# Substitutions in a nanobody designed against a Bartonella HIT domain protein

The starting design was a 115-residue nanobody modelled side-on against a HIT domain-containing protein from an unclassified Bartonella. Every structure and reported effect here was computed rather than measured. Numbering runs sequentially along each chain, with no antibody scheme.

Target: MNSQFSLDKRLENDTKLICSLKICDLRLLDDSRWPWLVLIPRIANVVELHMLDQTSQSAIFAEMMSVSQALHNIFPDAKINTGALGNIVRQLHIHIIARHENDVNWPGPVWGVAGKIAYDDEAAFTIMDKIKHALGKDVLN

Starting nanobody: QVQLQESGGGLVQPGGSLRLSCAASGSEFSLPKRGWYRQPPGKQREWVATIFLNGAELYADSVKGRFAISRDNAKNTVYLQMNDLKPEDTAVYYCNAITRKGRSWGQGTQVTVSS

Predicted structure:
């Protein structure tokens, strides 16, 4: 059993690091069509939430709530979508997405929607910085 | 198909102000994400500002505090108020929107800041 956490290469390639929280890394999915965050527990060999001990489950859930609140503070009228889909990338990662009426594919989910539009670098940095500030003291770095 | 029309460009002196407008047609609903970009002479197009349906605003560092993006959802129109203009702000300004069919661009409006 590998005891060291290592980020899946596809997640690394598709996302940009926003910050580290106590148990998870928070990353921005590089598709500017939606404010789309990915929360990734820094736990080696984890593929499913229900396989974690209760302490880890509670800590991850608390961070999911903090991230959802930060997104809602930035986008007050957004509908927050939350989910985990491990069919392609099996490493445990939790999507937290701010949805707006008439955004791309509304009211359908964001998963599997072709036509990715990558962020401009400065735009990505700006939204990531705004998210970090909204999380405040929860940010480790 | 969504069509975007910019207006309000022109020639101004340094320290002056301009207000750009971007009207969207071909959408029955307010578009959730609207933005402004600019292309300075001899440079690549660069991001300036973004506004979301709920009024959340993002700005490039070079314009923060001087430019203000706003929207009028009833008119499906986005504005860029540009204050304290500098020669470095000289560019063609483009608005854009993210739509169901991808990113749409306007034709551009020239802003020239010169003594």
């Amino acid at each position: 059993m590998n005891s060291q956490f290592s980020l899946d290469k596809r997640l690394e390639n598709d996302t940009k690091l926003i910050c580290s929280l106590k148990i998870c890394d928070l990353r921005l999915l590089d598709d500017s069509r939606w404010p789309w965050l990915v929360l990734i527990p820094r736990i080696a060999n984890v593929v499913e939430l229900h396989m974690l001990d209760q302490t880890s489950q509670s800590a991850i859930f608390a961070e999911m709530m903090s991230v959802s609140q930060a997104l809602h503070n930035i986008f007050p009228d957004a509908k927050i979508n939350t989910g985990a889909l491990g069919n392609i990338v099996r490493q445990l990662h939790i999507h937290i997405i701010a949805r707006h009426e008439n955004d791309v594919n509304w009211p359908g989910p964001v998963w599997g929607v072709a036509g990715k539009i990558a962020y401009d670098d400065e735009a990505a940095f700006t939204i990531m910085d705004k998210i970090k500030h909204a999380l405040g003291k929860d940010v480790l770095n | 198909q969504v069509q975007l029309q910019e207006s309000g460009g022109g020639l101004v002196q340094p320290g002056g102000s301009l207000r750009l407008s971007c009207a969207a047609s071909g959408s029955e609903f307010s578009l959730p994400k609207r933005g402004w970009y600019r292309q300075p002479p001899g440079k690549q197009r660069e991001w300036v500002a973004t506004i979301f349906l709920n009024g959340a605003e993002l700005y490039a560092d070079s314009v923060k505090g001087r430019f203000a993006i706003s929207r009028d959802n009833a008119k499906n129109t986005v504005y860029l108020q540009m204050n304290d203009l500098k020669p470095e702000d000289t560019a063609v300004y483009y608005c854009n929107a993210i739509t169901r069919k991808g990113r749409s661009w306007g034709q551009g409006t020239q802003v020239t800041v010169s003594s």

In CDR2, F52, N54 and A56 gathered around target F75, while L58 lay on the target helix bearing T126, I127 and K130. Framework W47 met the same helix, and Y37 hydrogen-bonded to target D120. CDR1 touched target S32, N102 and D103, and CDR3 rested on target R33 and I117.

Below, the parent is the best design up to that point, and residues belong to the nanobody unless marked as the target's.

## 1. L53M/A56T

L53M/A56T against the target: no predicted effect. Like the leucine, M53 only grazed target H100 and E101. T56 kept alanine's contact with target F75, reached target K130 and hydrogen-bonded to the backbone of target I74. These additions brought no net gain, so the parent stayed.

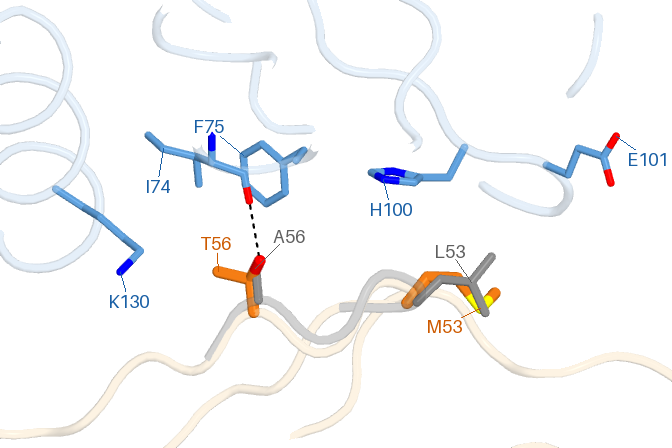
L53M/A56T near target I74, F75, H100, E101 and K130, with old side chains gray, new ones orange and target residues blue. The close-ups each come from a single predicted structure, whose polar contacts are dashed; only those that persist from model to model count as bonds in the text.

## 2. N54Q/K101N

So here's the deal with N54Q/K101N: it was predicted to bind better, and it became the parent. The longer amide at CDR2 position 54 kept target D77 but left target F75 and P76, while F52 picked up target P35. CDR3 position 101 had no steady contact either way. CDR2 may have settled more comfortably, but neither substitution was tested alone.

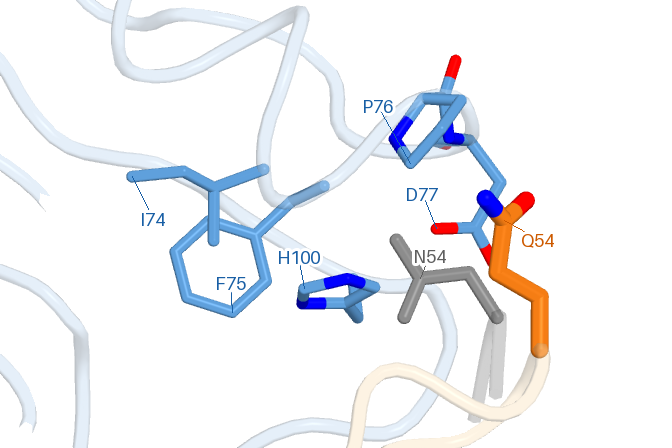
N54Q beside target I74, F75, P76, D77 and H100.

## 3. A56Y

The A56Y mutant engaged the target far less strongly than the parent did, by prediction. Tyrosine traded target F75 for I74 and K130, and F52 lost target P35. Since threonine had been tolerated here, the ring was probably too bulky for CDR2 to sit as before.

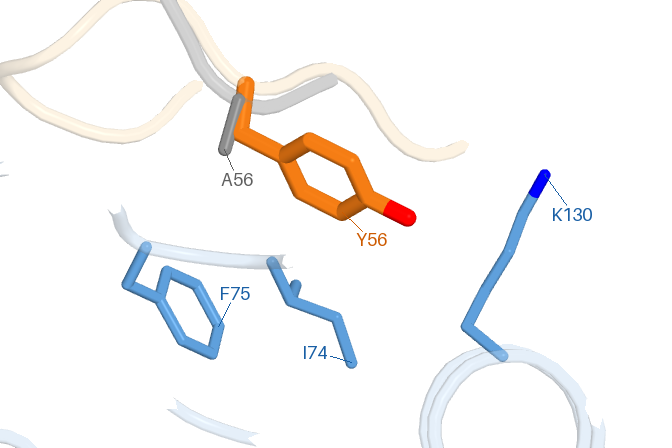
A56Y beside target I74, F75 and K130.

## 4. P32R/L53P/A56V/R103L

P32R/L53P/A56V/R103L came out unfavorable in the model. P32 had nestled against target N102 and D103, whereas arginine only skimmed target N102 and V104. P53 gained target H100, V56 added target I74, and L103 kept target I117. Q54 shifted from target D77 to F75. Losing proline's compact fit may have outweighed the gains, though no substitution was isolated.

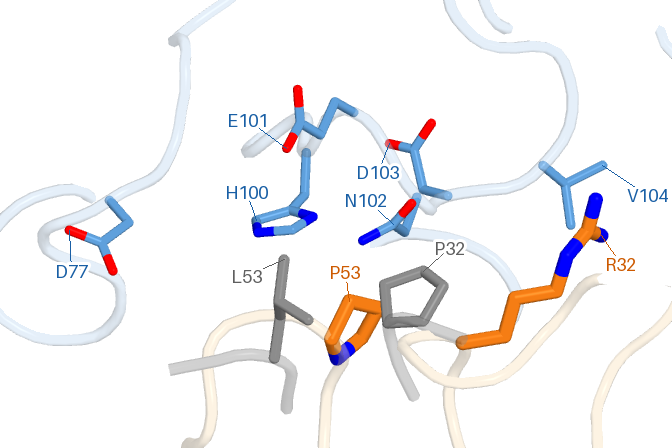
P32R and L53P near target D77 and H100 through V104.

## 5. P32V/Q54L/A56S/Y59L

With P32V/Q54L/A56S/Y59L, predicted binding was far worse. V32 exchanged target N102 for V104. L54 spread from target D77 onto F75, A78 and H100, S56 added target I74, and position 59 stayed marginal. Meanwhile, F29 lost target N102 and L58 lost target K130. The contacts did not clearly explain so large a drop.

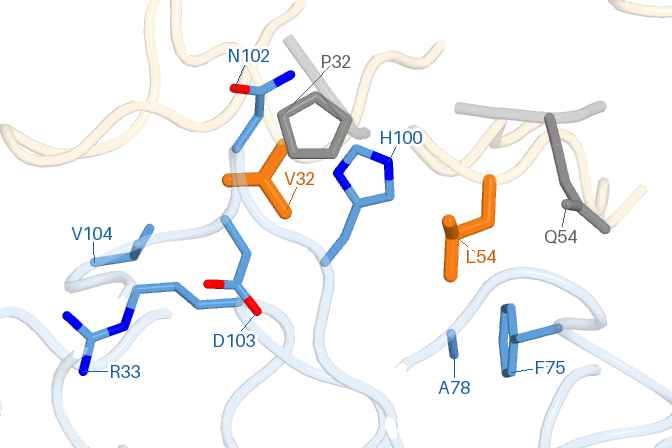
Q54L and P32V near target R33, F75, A78, H100 and N102 through V104.

## 6. F52L/R103K

The F52L/R103K mutant was expected to hold the target far less strongly than the parent. Leucine kept target F75 but lost P35. K103 stayed on target I117 and added a salt bridge to target D120. The missing ring was the likelier culprit, since leucine offers less surface to span that nonpolar patch.

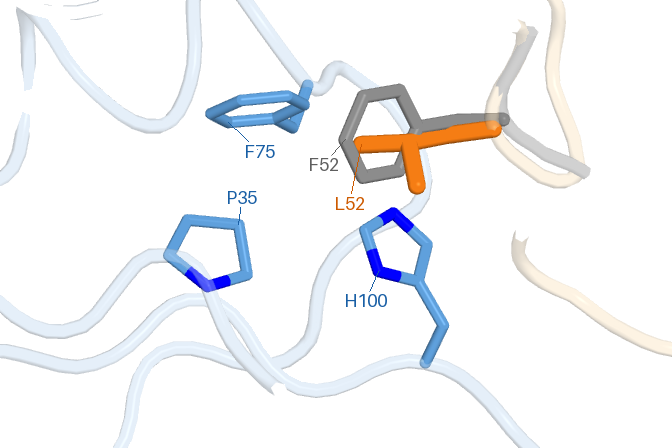
F52L beside target P35, F75 and H100.

## 7. L58F

L58F against the target: predicted favorable, and carried forward. Leucine had touched target T126 and K130, and phenylalanine also reached target I74, F75 and I127. The ring apparently filled a hydrophobic space between the helix and the F75 patch. F52 also gained target H100, and the E57 backbone hydrogen-bonded to target K130.

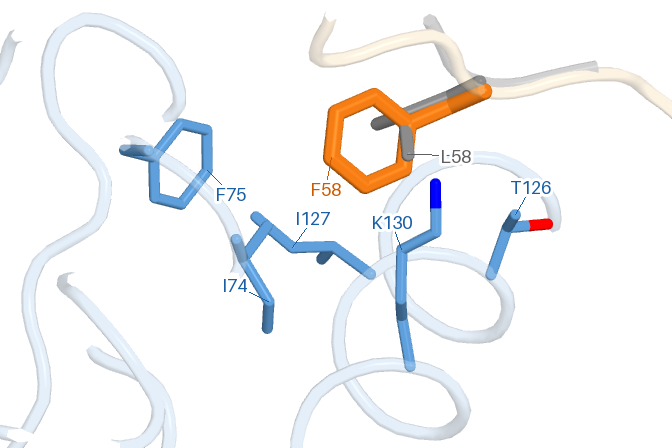
L58F among target I74, F75, T126, I127 and K130.

## 8. F29A/P32F/F52M/I98E

The story with F29A/P32F/F52M/I98E was far worse predicted binding. No reliable pose emerged, so the new contacts were unknown. The mutant gave up F29 on target N102, P32 on the same loop, and the F52 ring on target P35, F75 and H100. It also put a charge where I98 had met target R33 and I117. Any of these could have hurt.

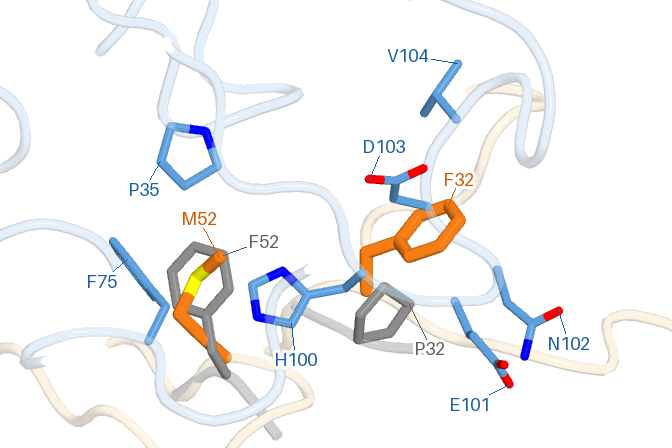
P32F and F52M laid onto the parent's pose, near target P35, F75 and H100 through V104.

## 9. F52S/R103L

The F52S/R103L mutant was predicted to engage the target far more weakly, again without a trustworthy pose. Serine could hardly cover the patch under F52, which seemed the larger loss. Leucine at 103 had still reached target I117 in mutant 4, although its effect was never separated out.

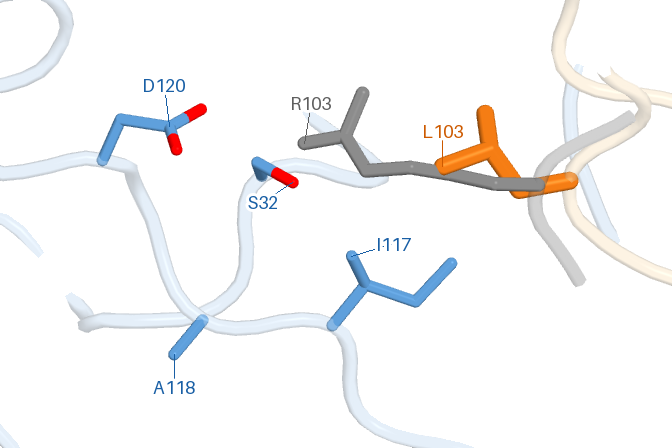
R103L laid onto the parent's pose, near target S32, I117, A118 and D120.

## 10. K33N/L53Q/I98S/R100Y

K33N/L53Q/I98S/R100Y was strongly unfavorable by prediction, and its placement was uncertain. In the parent, K33 hydrogen-bonded to the backbone of target S32 and I98 lay against target R33 and I117, while L53 and R100 were peripheral. Shortening the two engaged side chains was a plausible cause.

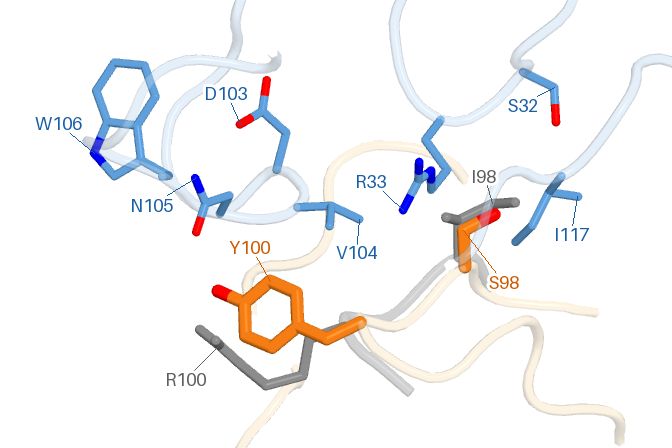
I98S and R100Y laid onto the parent's pose, near target S32, R33, D103 through W106 and I117.

## 11. A56G

As for A56G, it was predicted to bind about the same, so the parent stayed. Losing the methyl on target F75 came with a backbone-to-backbone hydrogen bond to target I74. Nearby, L53 gained target H100 while F52 and P32 lost it. The methyl appeared dispensable.

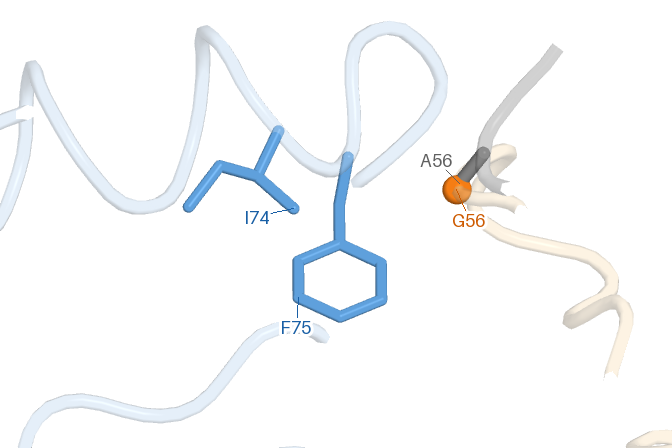
A56G beside target I74 and F75.

## 12. S30P/R34M/L53I/A56G

The S30P/R34M/L53I/A56G mutant engaged the target more strongly in the model and became the parent. Where serine and leucine had made only glancing contacts, P30 settled on target N102 and I53 on target H100. M34, like the arginine, had no steady contact, and G56 just brushed target I74 and F75.

Elsewhere, F29 left target N102, P32 shifted toward target V104, K33 added a hydrogen bond to target S32, and F52 reached target I127. Since A56G alone was neutral, the gain probably needed at least one of the others, perhaps through proline stiffening CDR1.

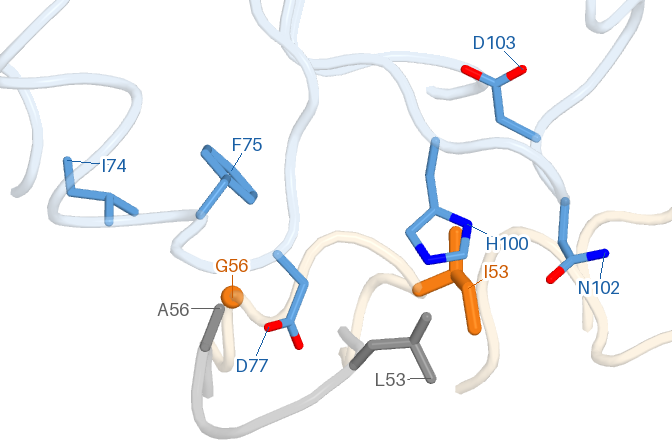
L53I and A56G near target I74, F75, D77, H100, N102 and D103.

## 13. F52I/I53Q/Q54I/G55R

F52I/I53Q/Q54I/G55R against the target: predicted unfavorable. In this parent, Q54 was tucked among target P35, F75, A78, A98 and H100. Its backbone hydrogen-bonded to that of target D77, and it also bonded to the backbone of target A98. Isoleucine, branched and without an amide, made no steady contact.

I52 lost target P35 and I127, while Q53 kept target H100. New salt bridges from R55 to target D77 and R103 to target D120 apparently could not make up the difference.

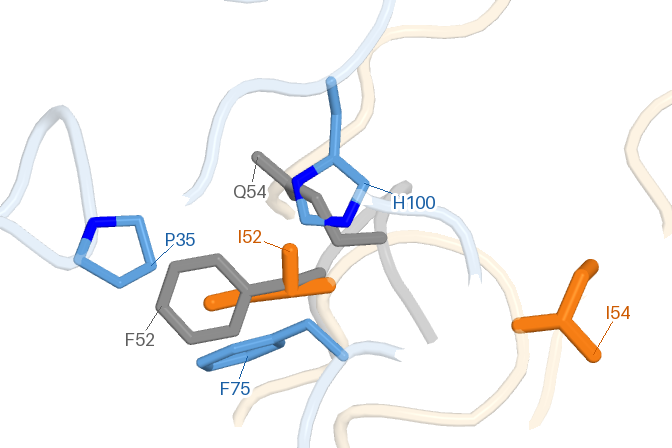
Q54I and F52I near target P35, F75 and H100, with the parent laid onto the new pose.

## 14. G56A/E57A

Here's how G56A/E57A went: it was predicted to bind worse. A56 regained target F75 and A57 kept the backbone bond to target K130, but P30 and P32 shifted and K33 lost a bond to target S32. Glycine may have mattered more in this parent, or glutamate's charge may have helped near the target lysine. The contacts did not settle it.

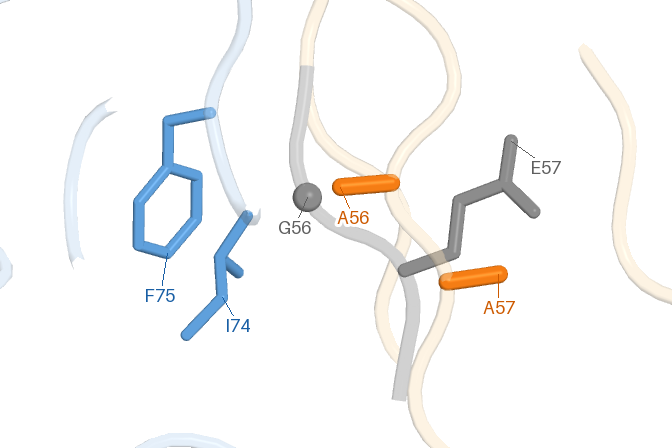
G56A/E57A near target I74 and F75.

## 15. P32Y

The P32Y mutant had a far weaker predicted grip than the parent. Tyrosine touched target D103 and V104 just as proline had, but W47 lost target D120 and R103 lost target I117. The larger, less constrained residue may have nudged the whole nanobody out of position.

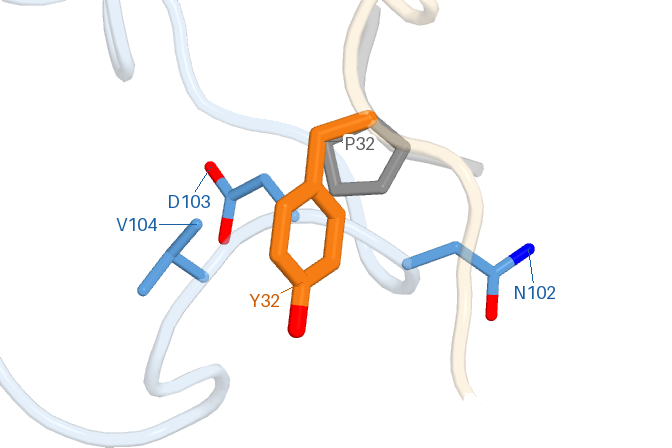
P32Y beside target N102, D103 and V104.

## 16. P30V/G55A/R100E/G102A

P30V/G55A/R100E/G102A was computed to be strongly unfavorable. V30 loosened from target N102, A55 moved onto target P76, and A102 remained marginal near target I117. R100 had skimmed the loop carrying target E101 and D103, whereas glutamate made no steady contact. Charge repulsion was one possible cause, as was altered loop shape from replacing a proline and two glycines.

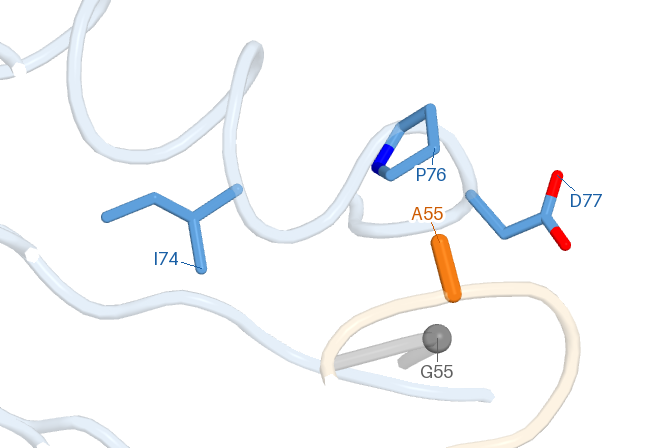
G55A beside target I74, P76 and D77.

## 17. T99I/R100K

With T99I/R100K, predicted binding stayed about the same, and the parent was kept. I99 grazed target V104 as threonine had. K100 touched less of that loop than arginine but kept the positive charge. Conservative or lightly engaged substitutions seemed tolerable at this edge.

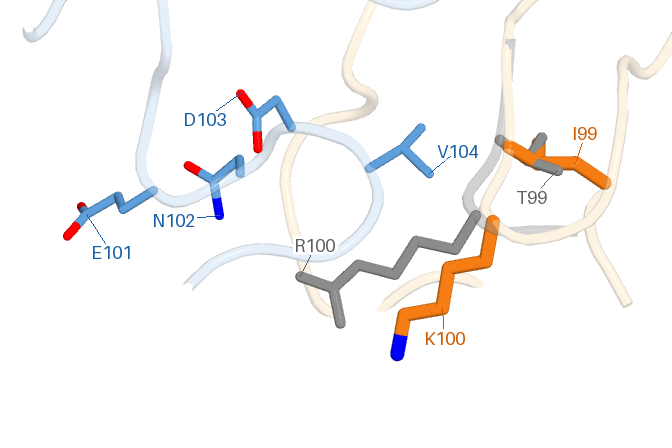
T99I/R100K near target E101 through V104.

## The resulting design and what the target wants

Mutant 12 was the best overall, carrying S30P/R34M/L53I/N54Q/A56G/L58F/K101N. It was predicted to bind far better than the starting design, with a confidently modelled interface.

Final nanobody: QVQLQESGGGLVQPGGSLRLSCAASGSEFPLPKMGWYRQPPGKQREWVATIFIQGGEFYADSVKGRFAISRDNAKNTVYLQMNDLKPEDTAVYYCNAITRNGRSWGQGTQVTVSS

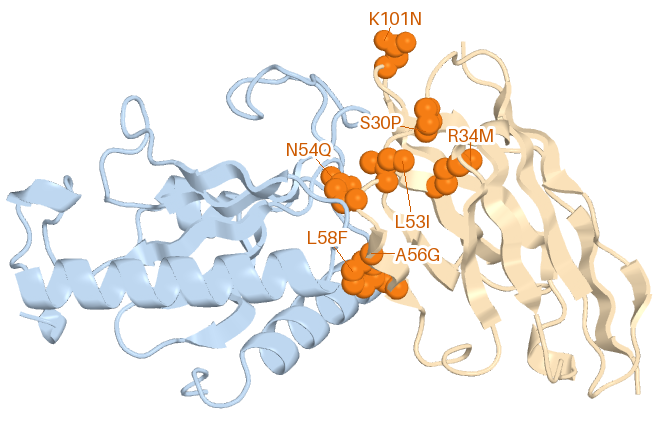
The whole final complex, with the target pale blue, the nanobody pale orange and side chains differing from the start as orange spheres.

The predictions favored aromatic rings at 52 and 58, covering the nonpolar surface of target P35, I74, F75 and I127. L58F was the only improvement traced to a single substitution. Every mutant that replaced F52 fared worse, though each carried other changes. Around those rings, the favored CDR2 had isoleucine at 53 on target H100, glutamine at 54 bonding to the target backbone, and glycines at 55 and 56.

In CDR1, the predictions favored compact prolines at 30 and 32 against the target's N102–V104 loop, with K33 bonding to target S32. I98 and R103 covered target I117. Framework Y37 and W47 held the region around target D120, but were never varied.

The clearest things to avoid were tyrosines at 32 and 56. A negative charge at 100 was also suspect, and added salt bridges did not rescue mutants that had given up the F52 ring.